# Redesigning a minibinder for the endoribonuclease YbeY, mutation by mutation

The target is the endoribonuclease YbeY from a Patescibacteria group bacterium.

Target sequence: MSTISISHTIRNPWDTAGFEEIVRHILGPRYSVSIVLIGDTVAKKLNKQYRNKTSPANILTFPLTKNEAEIFLNVAGIKREAHRFGFTPSQHGRFLLIHGCLHLKGHTHGSTMERAEERALKKFAIR

Starting binder: NPAVEEALRKLDEAARLFQEARRRGGTPELMKEPKRAFLAFLLAMRRARRTATPEEKRELWEALEAFLNQ

The two are predicted to dock like this:
């Protein structure tokens, strides 16, 4: 059973190296995630439809069952935002996936979340 | 593919519920049922993609995009 599947609605492939290891490390081998690579248009419409917000989100996370989720990653938004974090686009994509997985695990925003993010960043994102 | 047909049925139901909730004012309380229906669709679509042909996967994504354009 695969713990990750990746698909896309965008034309150009994106570097998803490390995504499976991140999901498995944070969520465990029994949790499975579908990751969908999207652009601004789909991200904005999903964010409006589901959260009633007008901006495109860079990541949208949908818990489906106790051990299944769908994550949408907005490649265009990631590319625009990466430099603000001092990351390449690929590093920023991994950073956002780490953040999404920690939220699925039940972590809340705060010092505990920051320490978990820092540990995962050192392990997966900036390599 | 019955899994694809089920996913499409769930999307149609979610679309109906979103339209009705928006017509009634789209409050957070009114949006709970449509959002649950959308999550049910996402789960069905995820499962359908395990057995879907490339053409059927394209049909699923096109249906989602059409839903999002409404």

Nothing here was tested in the lab: the structures are computed models, and so is every verdict on binding.

## Step 1: R22Y and L64F

With R22Y in the binder's first helix and L64F in its third, the design was a far better predicted binder than the start, and it became the parent. Arg22 had hydrogen-bonded to the target's Gln49; Tyr22 bonded to that residue's backbone instead. Leu64 had made no steady contact, whereas Phe64 packed against target Phe72, probably because a larger aromatic side chain offers more surface to a greasy neighbor. Binder Trp61 also gained contacts with Ile38 and Val42, and Asn69 with Lys45. The two mutations came together, so their shares are unknown.

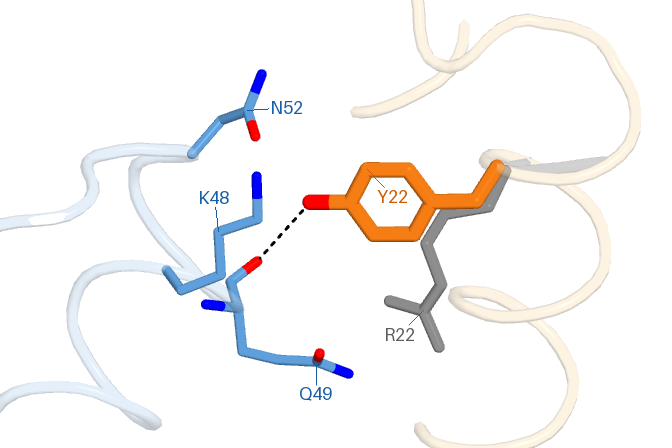
Close-up of R22Y, with the old side chain in gray, the new one in orange and target residues Lys48, Gln49 and Asn52 in blue. Here and below, any dashes link polar atoms that lie close in one sampled model; the text goes by what most predictions agree on, which may be fewer bonds.

## Step 2: L42R and F64Q

Putting L42R in helix 2 and F64Q in helix 3 made a far poorer predicted binder, so the parent stayed. In the parent, Leu42 packed on target Phe62, Leu64 and Phe72, and Phe64 also sat on Phe72. The model could not settle on a placement for the double mutant, so there are no new contacts to read. A likely reason is that both changes put polar groups, one of them charged, against a hydrophobic patch.

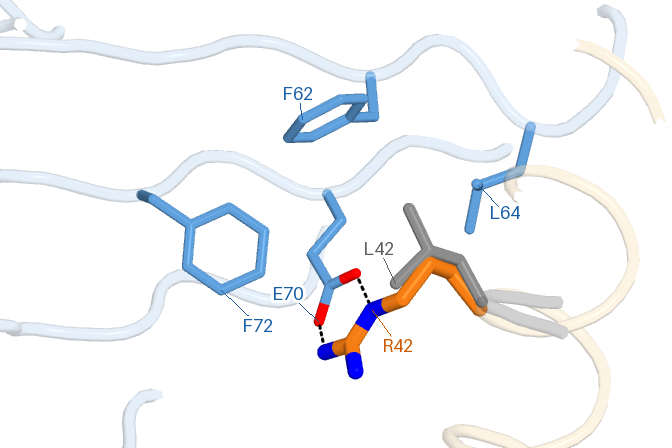
Close-up of L42R, with target residues Phe62, Leu64, Glu70 and Phe72.

## Step 3: Y22E, K35Q and W61L

This triple mutant, Y22E with K35Q and W61L, was a far poorer predicted binder and was dropped. Three contacts were at stake: Tyr22 with the backbone of Gln49, Lys35 with Tyr50 (packing on it and bonding to its backbone), and Trp61 with Thr9, Val36, Ile38 and Val42. No trustworthy arrangement emerged for the variant. The loss of Trp61's broad aromatic surface may have mattered, but this step alone cannot say which mutation did the harm.

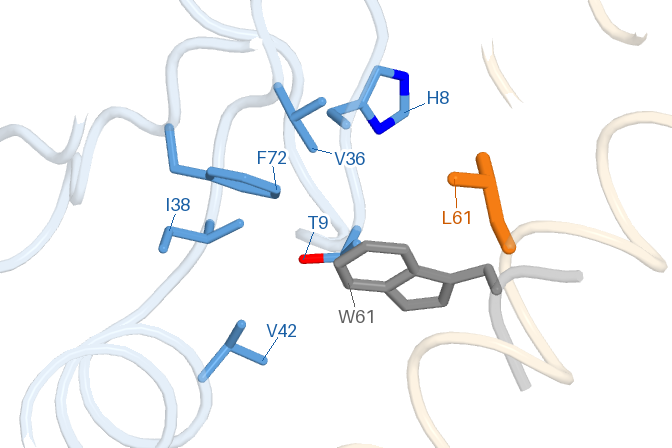
Close-up of W61L, with target residues His8, Thr9, Val36, Ile38, Val42 and Phe72.

## Step 4: W61L

W61L on its own was again a far poorer predicted binder than the parent, which was kept. Trp61, in helix 3, had covered target Thr9, Val36, Ile38 and Val42. Leu61 only grazed Thr9. Leucine is hydrophobic too, so greasiness alone does not seem to be enough here; the simplest inference is that it is too small to replace tryptophan's contacts.

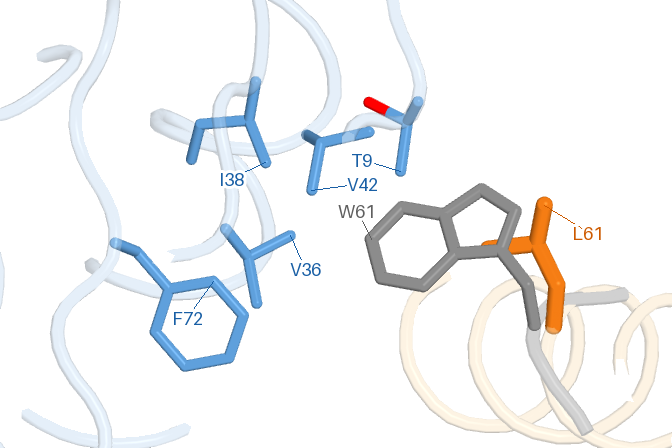
Close-up of W61L, with target residues Thr9, Val36, Ile38, Val42 and Phe72.

## Step 5: Y22E

Y22E alone also gave a far poorer predicted binder, and Tyr22 remained in the parent. The tyrosine's hydrogen bond to the backbone of target Gln49 disappeared, and Glu22 found no steady partner. Trp61 picked up Phe72 but let go of Ile38, while Phe64 gained Leu46; these gains evidently did not compensate. Glutamate is charged and lacks an aromatic ring, and either difference could explain the poor fit.

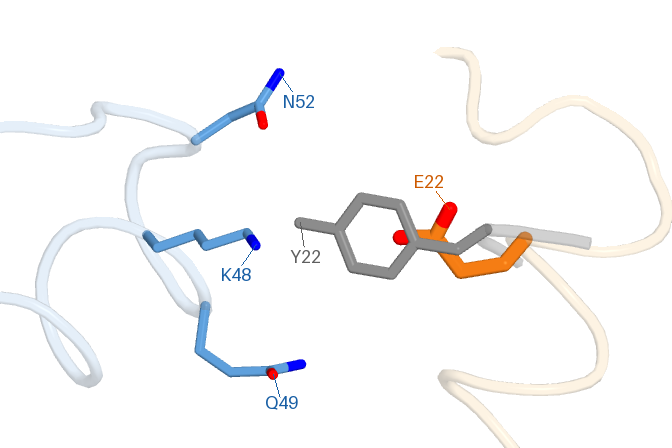
Close-up of Y22E, with target residues Lys48, Gln49 and Asn52.

## Step 6: R47E

Reversing a charge in helix 2 with R47E produced a far poorer predicted binder, so the parent was unchanged. Arg47 had formed a salt bridge with the target's Glu68, and Glu47 made no steady contact. The likely reason is simple: two negative charges repel, where a positive and a negative had attracted.

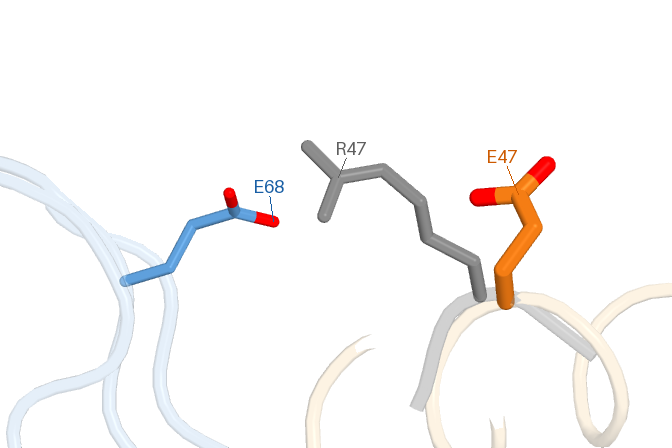
Close-up of R47E, with target residue Glu68.

## Step 7: R46S

R46S, one position earlier in helix 2, was a poorer predicted binder, a plain loss rather than a drastic one, and was not kept. Arg46 had hydrogen-bonded to target Ser32 and Ser34, packed against both, and paired with Glu68. Ser46 made only marginal contact with Ser34 and Glu70, though binder Leu43 moved onto Glu68. Serine is short and uncharged, so it probably could not replace either the reach or the salt bridge.

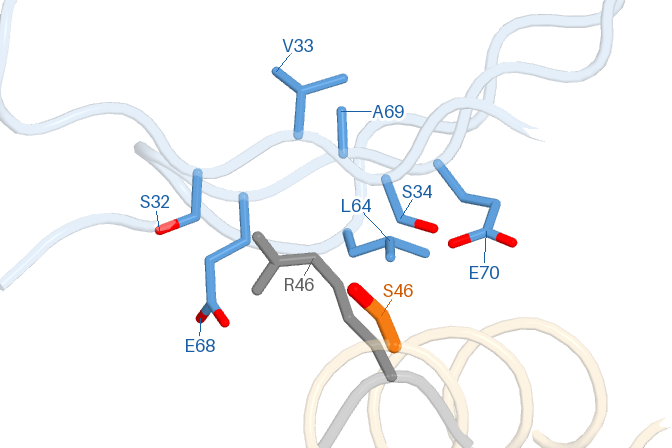
Close-up of R46S, with target residues Ser32, Val33, Ser34, Leu64, Glu68, Ala69 and Glu70.

## Step 8: L42I and W61H

Combining L42I with W61H gave a far poorer predicted binder, and the parent held. Ile42 kept its packing on target Leu64 and added Glu70, but lost Phe62 and Phe72. His61 kept only Thr9 from tryptophan's four contacts. Elsewhere, Arg46 lost its hydrogen bond to Ser34, and Arg50 its salt bridge with Glu68. Histidine's smaller, more polar ring is a plausible culprit, though the isoleucine was not tested separately.

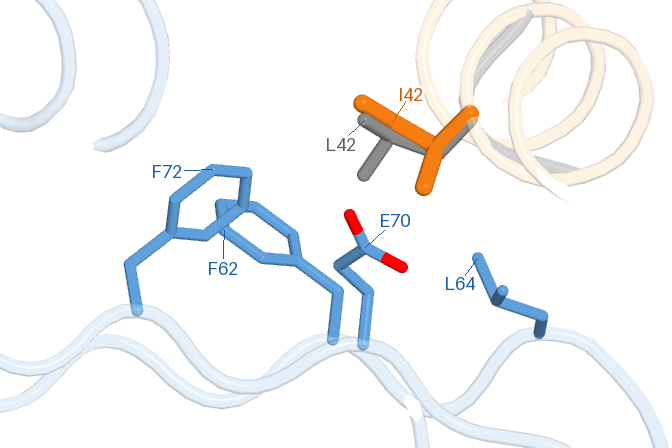
Close-up of L42I, with target residues Phe62, Leu64, Glu70 and Phe72.

## Step 9: L42E, W61Y and F67Y

With L42E, W61Y and F67Y together, the design was a far poorer predicted binder than the parent and was discarded. The parent's Leu42 and Trp61 both sat on largely hydrophobic target surface, while Phe67 packed on Gln49. The variant's pose was too uncertain to show what replaced them. A negative charge at 42, facing Phe62, Leu64 and Phe72, is one likely problem, but the three effects cannot be separated.

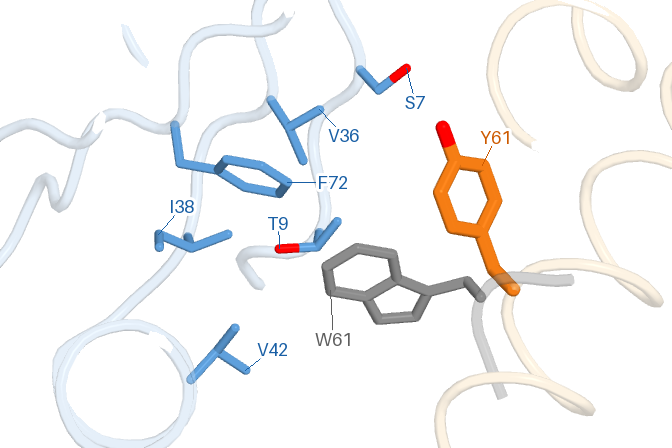
Close-up of W61Y, laid onto the earlier design's pose, with target residues Ser7, Thr9, Val36, Ile38, Val42 and Phe72.

## Step 10: K35H and L39F

K35H and L39F, both in helix 2, made a far poorer predicted binder, leaving the parent in place. Lys35 had packed on target Tyr50 and bonded to its backbone; Leu39 had packed on Tyr50, Phe62 and Leu64. Without a dependable pose for the variant, the contacts do not explain the result. The bulkier phenylalanine may have been hard to accommodate, but the histidine could equally be to blame.

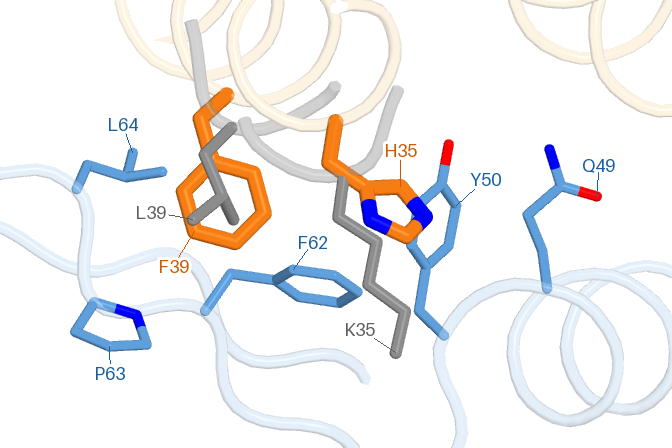
Close-up of L39F and K35H, with target residues Gln49, Tyr50, Phe62, Pro63 and Leu64.

## Step 11: M45V and W61F

The pair M45V and W61F was a far poorer predicted binder and went no further. Met45, in helix 2, had only brushed target Glu70, so little contact was at risk there. Trp61 had much more to lose, and phenylalanine, though aromatic and hydrophobic, is smaller. That makes W61F the likelier cause, but the modelled complex was too unsure to confirm it.

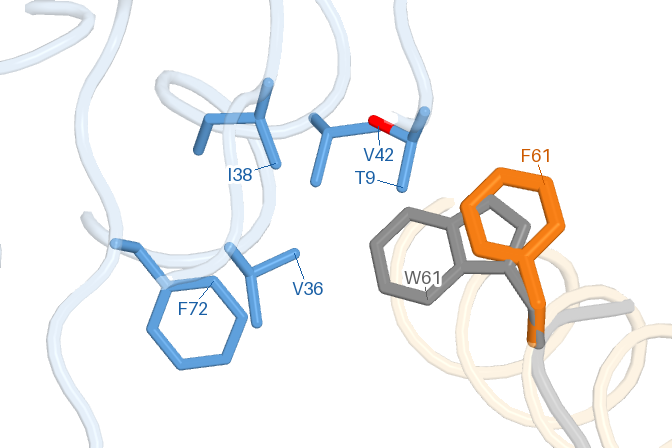
Close-up of W61F, laid onto the earlier design's pose, with target residues Thr9, Val36, Ile38, Val42 and Phe72.

## Step 12: F18H, R49Y and L68V

F18H in helix 1, R49Y in helix 2 and L68V in helix 3 together gave a far poorer predicted binder, so none was adopted. They replaced a phenylalanine packed on target Gln49, an arginine paired with Glu70, and a leucine packed on Lys45 and Leu46. The model offered no reliable new contacts. Tyrosine cannot supply arginine's positive charge to Glu70, which may account for part of the loss.

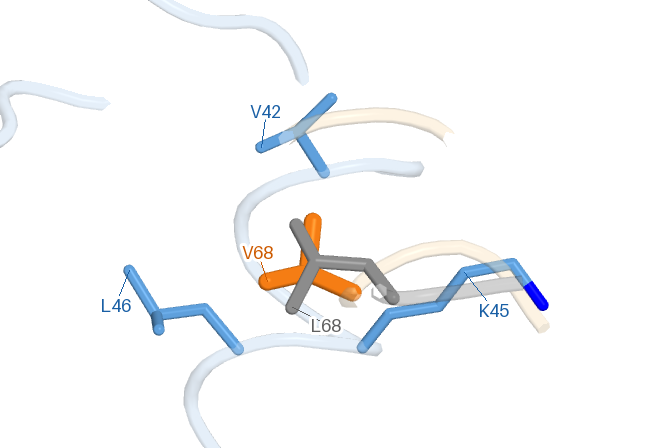
Close-up of L68V, laid onto the earlier design's pose, with target residues Val42, Lys45 and Leu46.

## Step 13: K35I, R46L and R47Y

K35I, R46L and R47Y, all in helix 2, added up to a far poorer predicted binder, and the parent survived. Arg46 and Arg47 had both formed salt bridges with target Glu68, and Lys35 had bonded to the backbone of Tyr50. No firm pose was found for the replacements. The mutations removed three positive charges, two of them facing an acidic residue, which is probably a large part of the story.

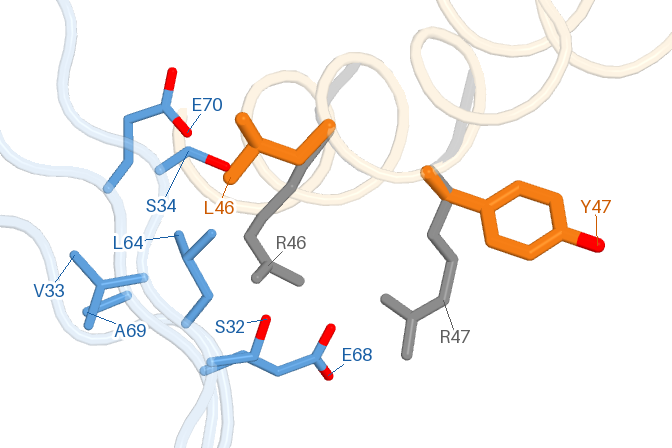
Close-up of R46L and R47Y, laid onto the earlier design's pose, with target residues Ser32, Val33, Ser34, Leu64, Glu68, Ala69 and Glu70.

## Step 14: F18H

F18H by itself was a better predicted binder than the parent and became the new one. Phe18 had packed on target Gln49; His18 hydrogen-bonded to both Gln49 and Tyr50, and Tyr22 gained a bond to Gln49. There were costs: Lys35 lost its bond to the backbone of Tyr50, Phe38 its packing on Leu46, and Leu39 its packing on Tyr50. A polar ring beside polar partners may explain the net gain. It also suggests that F18H was not what sank the triple mutant in step 12.

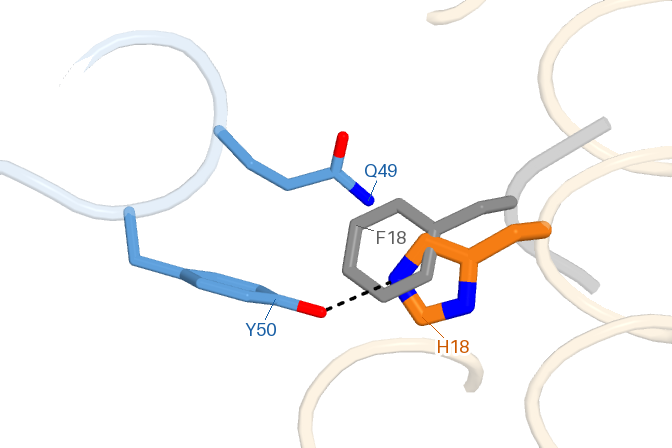
Close-up of F18H, with target residues Gln49 and Tyr50.

## Step 15: H18F, K35Q and N69D

This step returned position 18 to phenylalanine with H18F and added K35Q and N69D; the result was a better predicted binder, and all three changes were carried forward. Phe18 now packed on target Gln49 and Tyr50. Gln35 packed on Tyr50 and hydrogen-bonded to its backbone. Asp69 formed a salt bridge with Lys45, where Asn69 had made a hydrogen bond. Tyr22 swapped its bond to Gln49's side chain for bonds to the backbones of Lys48 and Gln49, and packed on Asn52, while Trp61 lost Ile38. The new opposite-charge pair plausibly helped, but the gain belongs to the set.

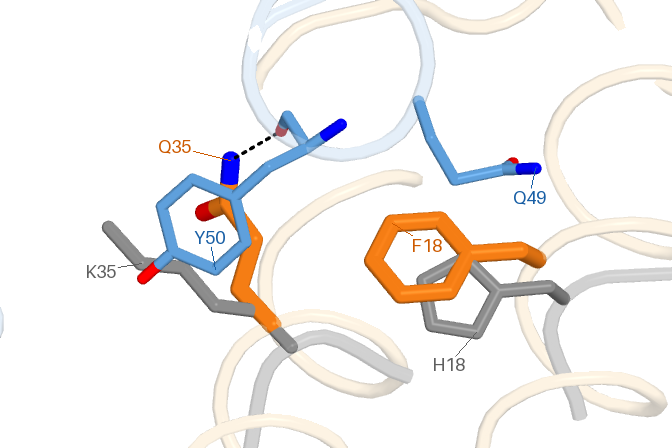
Close-up of H18F and K35Q, with target residues Gln49 and Tyr50.

## Step 16: L39I, F67L and L68Y

L39I, F67L and L68Y together made a far poorer predicted binder, so the parent stood. Leu39 had packed on target Phe62 and Leu64, and Leu68 on Lys45 and Leu46. Phe67 had packed on Gln49 while its own backbone hydrogen-bonded to that residue. The variant had no pose worth interpreting. All three mutations altered side-chain shape or size in the packed region, but the contacts do not reveal which one mattered.

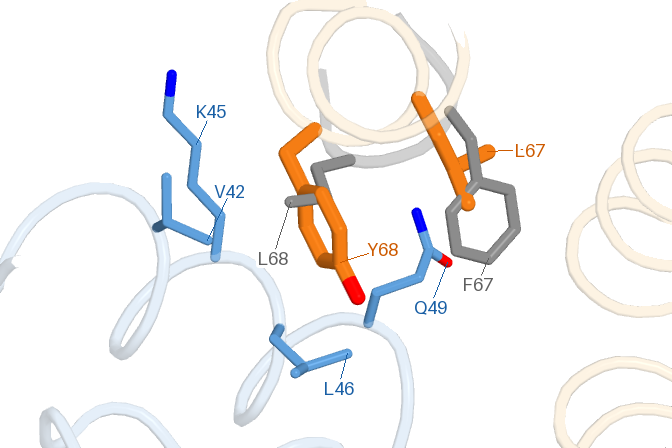
Close-up of L68Y and F67L, laid onto the earlier design's pose, with target residues Val42, Lys45, Leu46 and Gln49.

## Step 17: L39A and R49N

L39A with R49N was a far poorer predicted binder and was rejected. Ala39 scarcely reached target Leu64 and lost Phe62. Asn49 had no steady contact, where Arg49 had bonded to Ser34 and paired with Glu70. Arg46 and Arg50 also lost contacts with Ser34 and Glu68. The uncharged asparagine cannot form a salt bridge with Glu70, a probable contributor alongside the shortened side chain at 39.

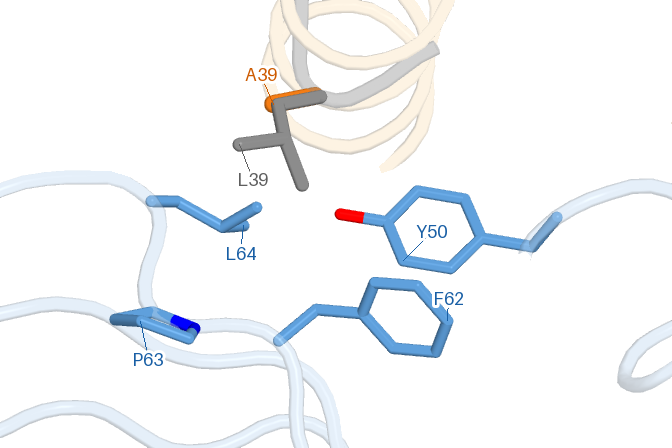
Close-up of L39A, with target residues Tyr50, Phe62, Pro63 and Leu64.

## Step 18: L39K

L39K was about as good a predicted binder as the parent, so it was not carried forward. Lys39 kept the packing on target Leu64 but gave up Phe62. Lysine's long, partly hydrophobic chain may be why the swap cost so little.

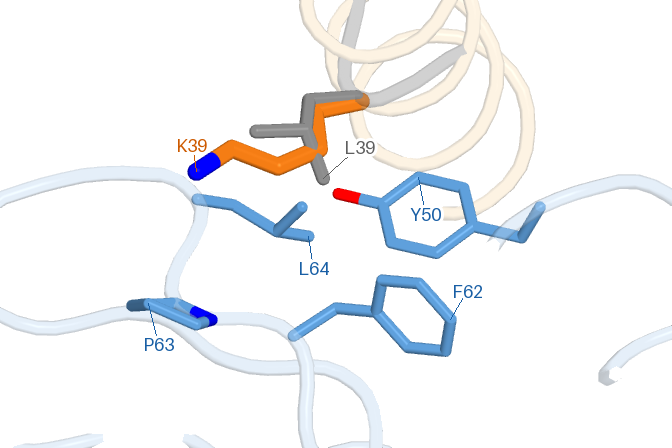
Close-up of L39K, with target residues Tyr50, Phe62, Pro63 and Leu64.

## The design that came out on top

The best design was the parent from step 15. Relative to the start it carries R22Y, K35Q, L64F and N69D, with the original Phe18 back in place, and it is a far better predicted binder.

Final binder: NPAVEEALRKLDEAARLFQEAYRRGGTPELMKEPQRAFLAFLLAMRRARRTATPEEKRELWEAFEAFLDQ

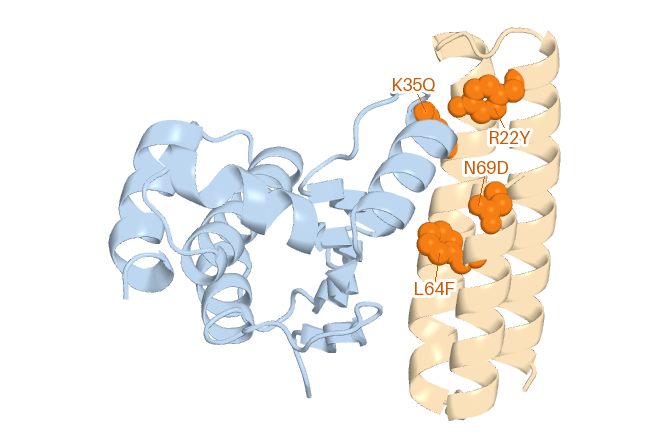
The whole final complex, with the target in pale blue, the binder in pale orange and the side chains that differ from the start as orange spheres.

## What YbeY wants from a binder

The predictions most clearly favor tryptophan at binder position 61, over target Thr9, Val36 and Val42. Leucine failed there alone; histidine, tyrosine and phenylalanine failed only in combinations. Position 22 favors tyrosine over glutamate, and tyrosine also arrived in a winning pair that replaced arginine.

Helix 2 needs positive charge facing the target's acidic strand. Arg47 should not become glutamate, and Arg46 is worth keeping for Ser32, Ser34 and Glu68. Arg49, near Glu70, looks useful too, though it was only changed alongside other residues.

Between the charges, Leu42 suits the hydrophobic patch of Phe62, Leu64 and Phe72. Every replacement there lost, but always in company. Phe64 is supported in the same cautious way. Position 39 is more forgiving: lysine matched leucine, while alanine, isoleucine and phenylalanine appeared only in losing sets.

Around Gln49 and Tyr50, position 18 accepted either phenylalanine or histidine, depending on its surroundings. Glutamine at 35 and aspartate at 69, opposite Lys45, belong to a winning set, so their separate values remain open. Above all, avoid shrinking Trp61, placing negative charge opposite Glu68, or putting charge on the hydrophobic patch at position 42, with the last point resting on combined mutations.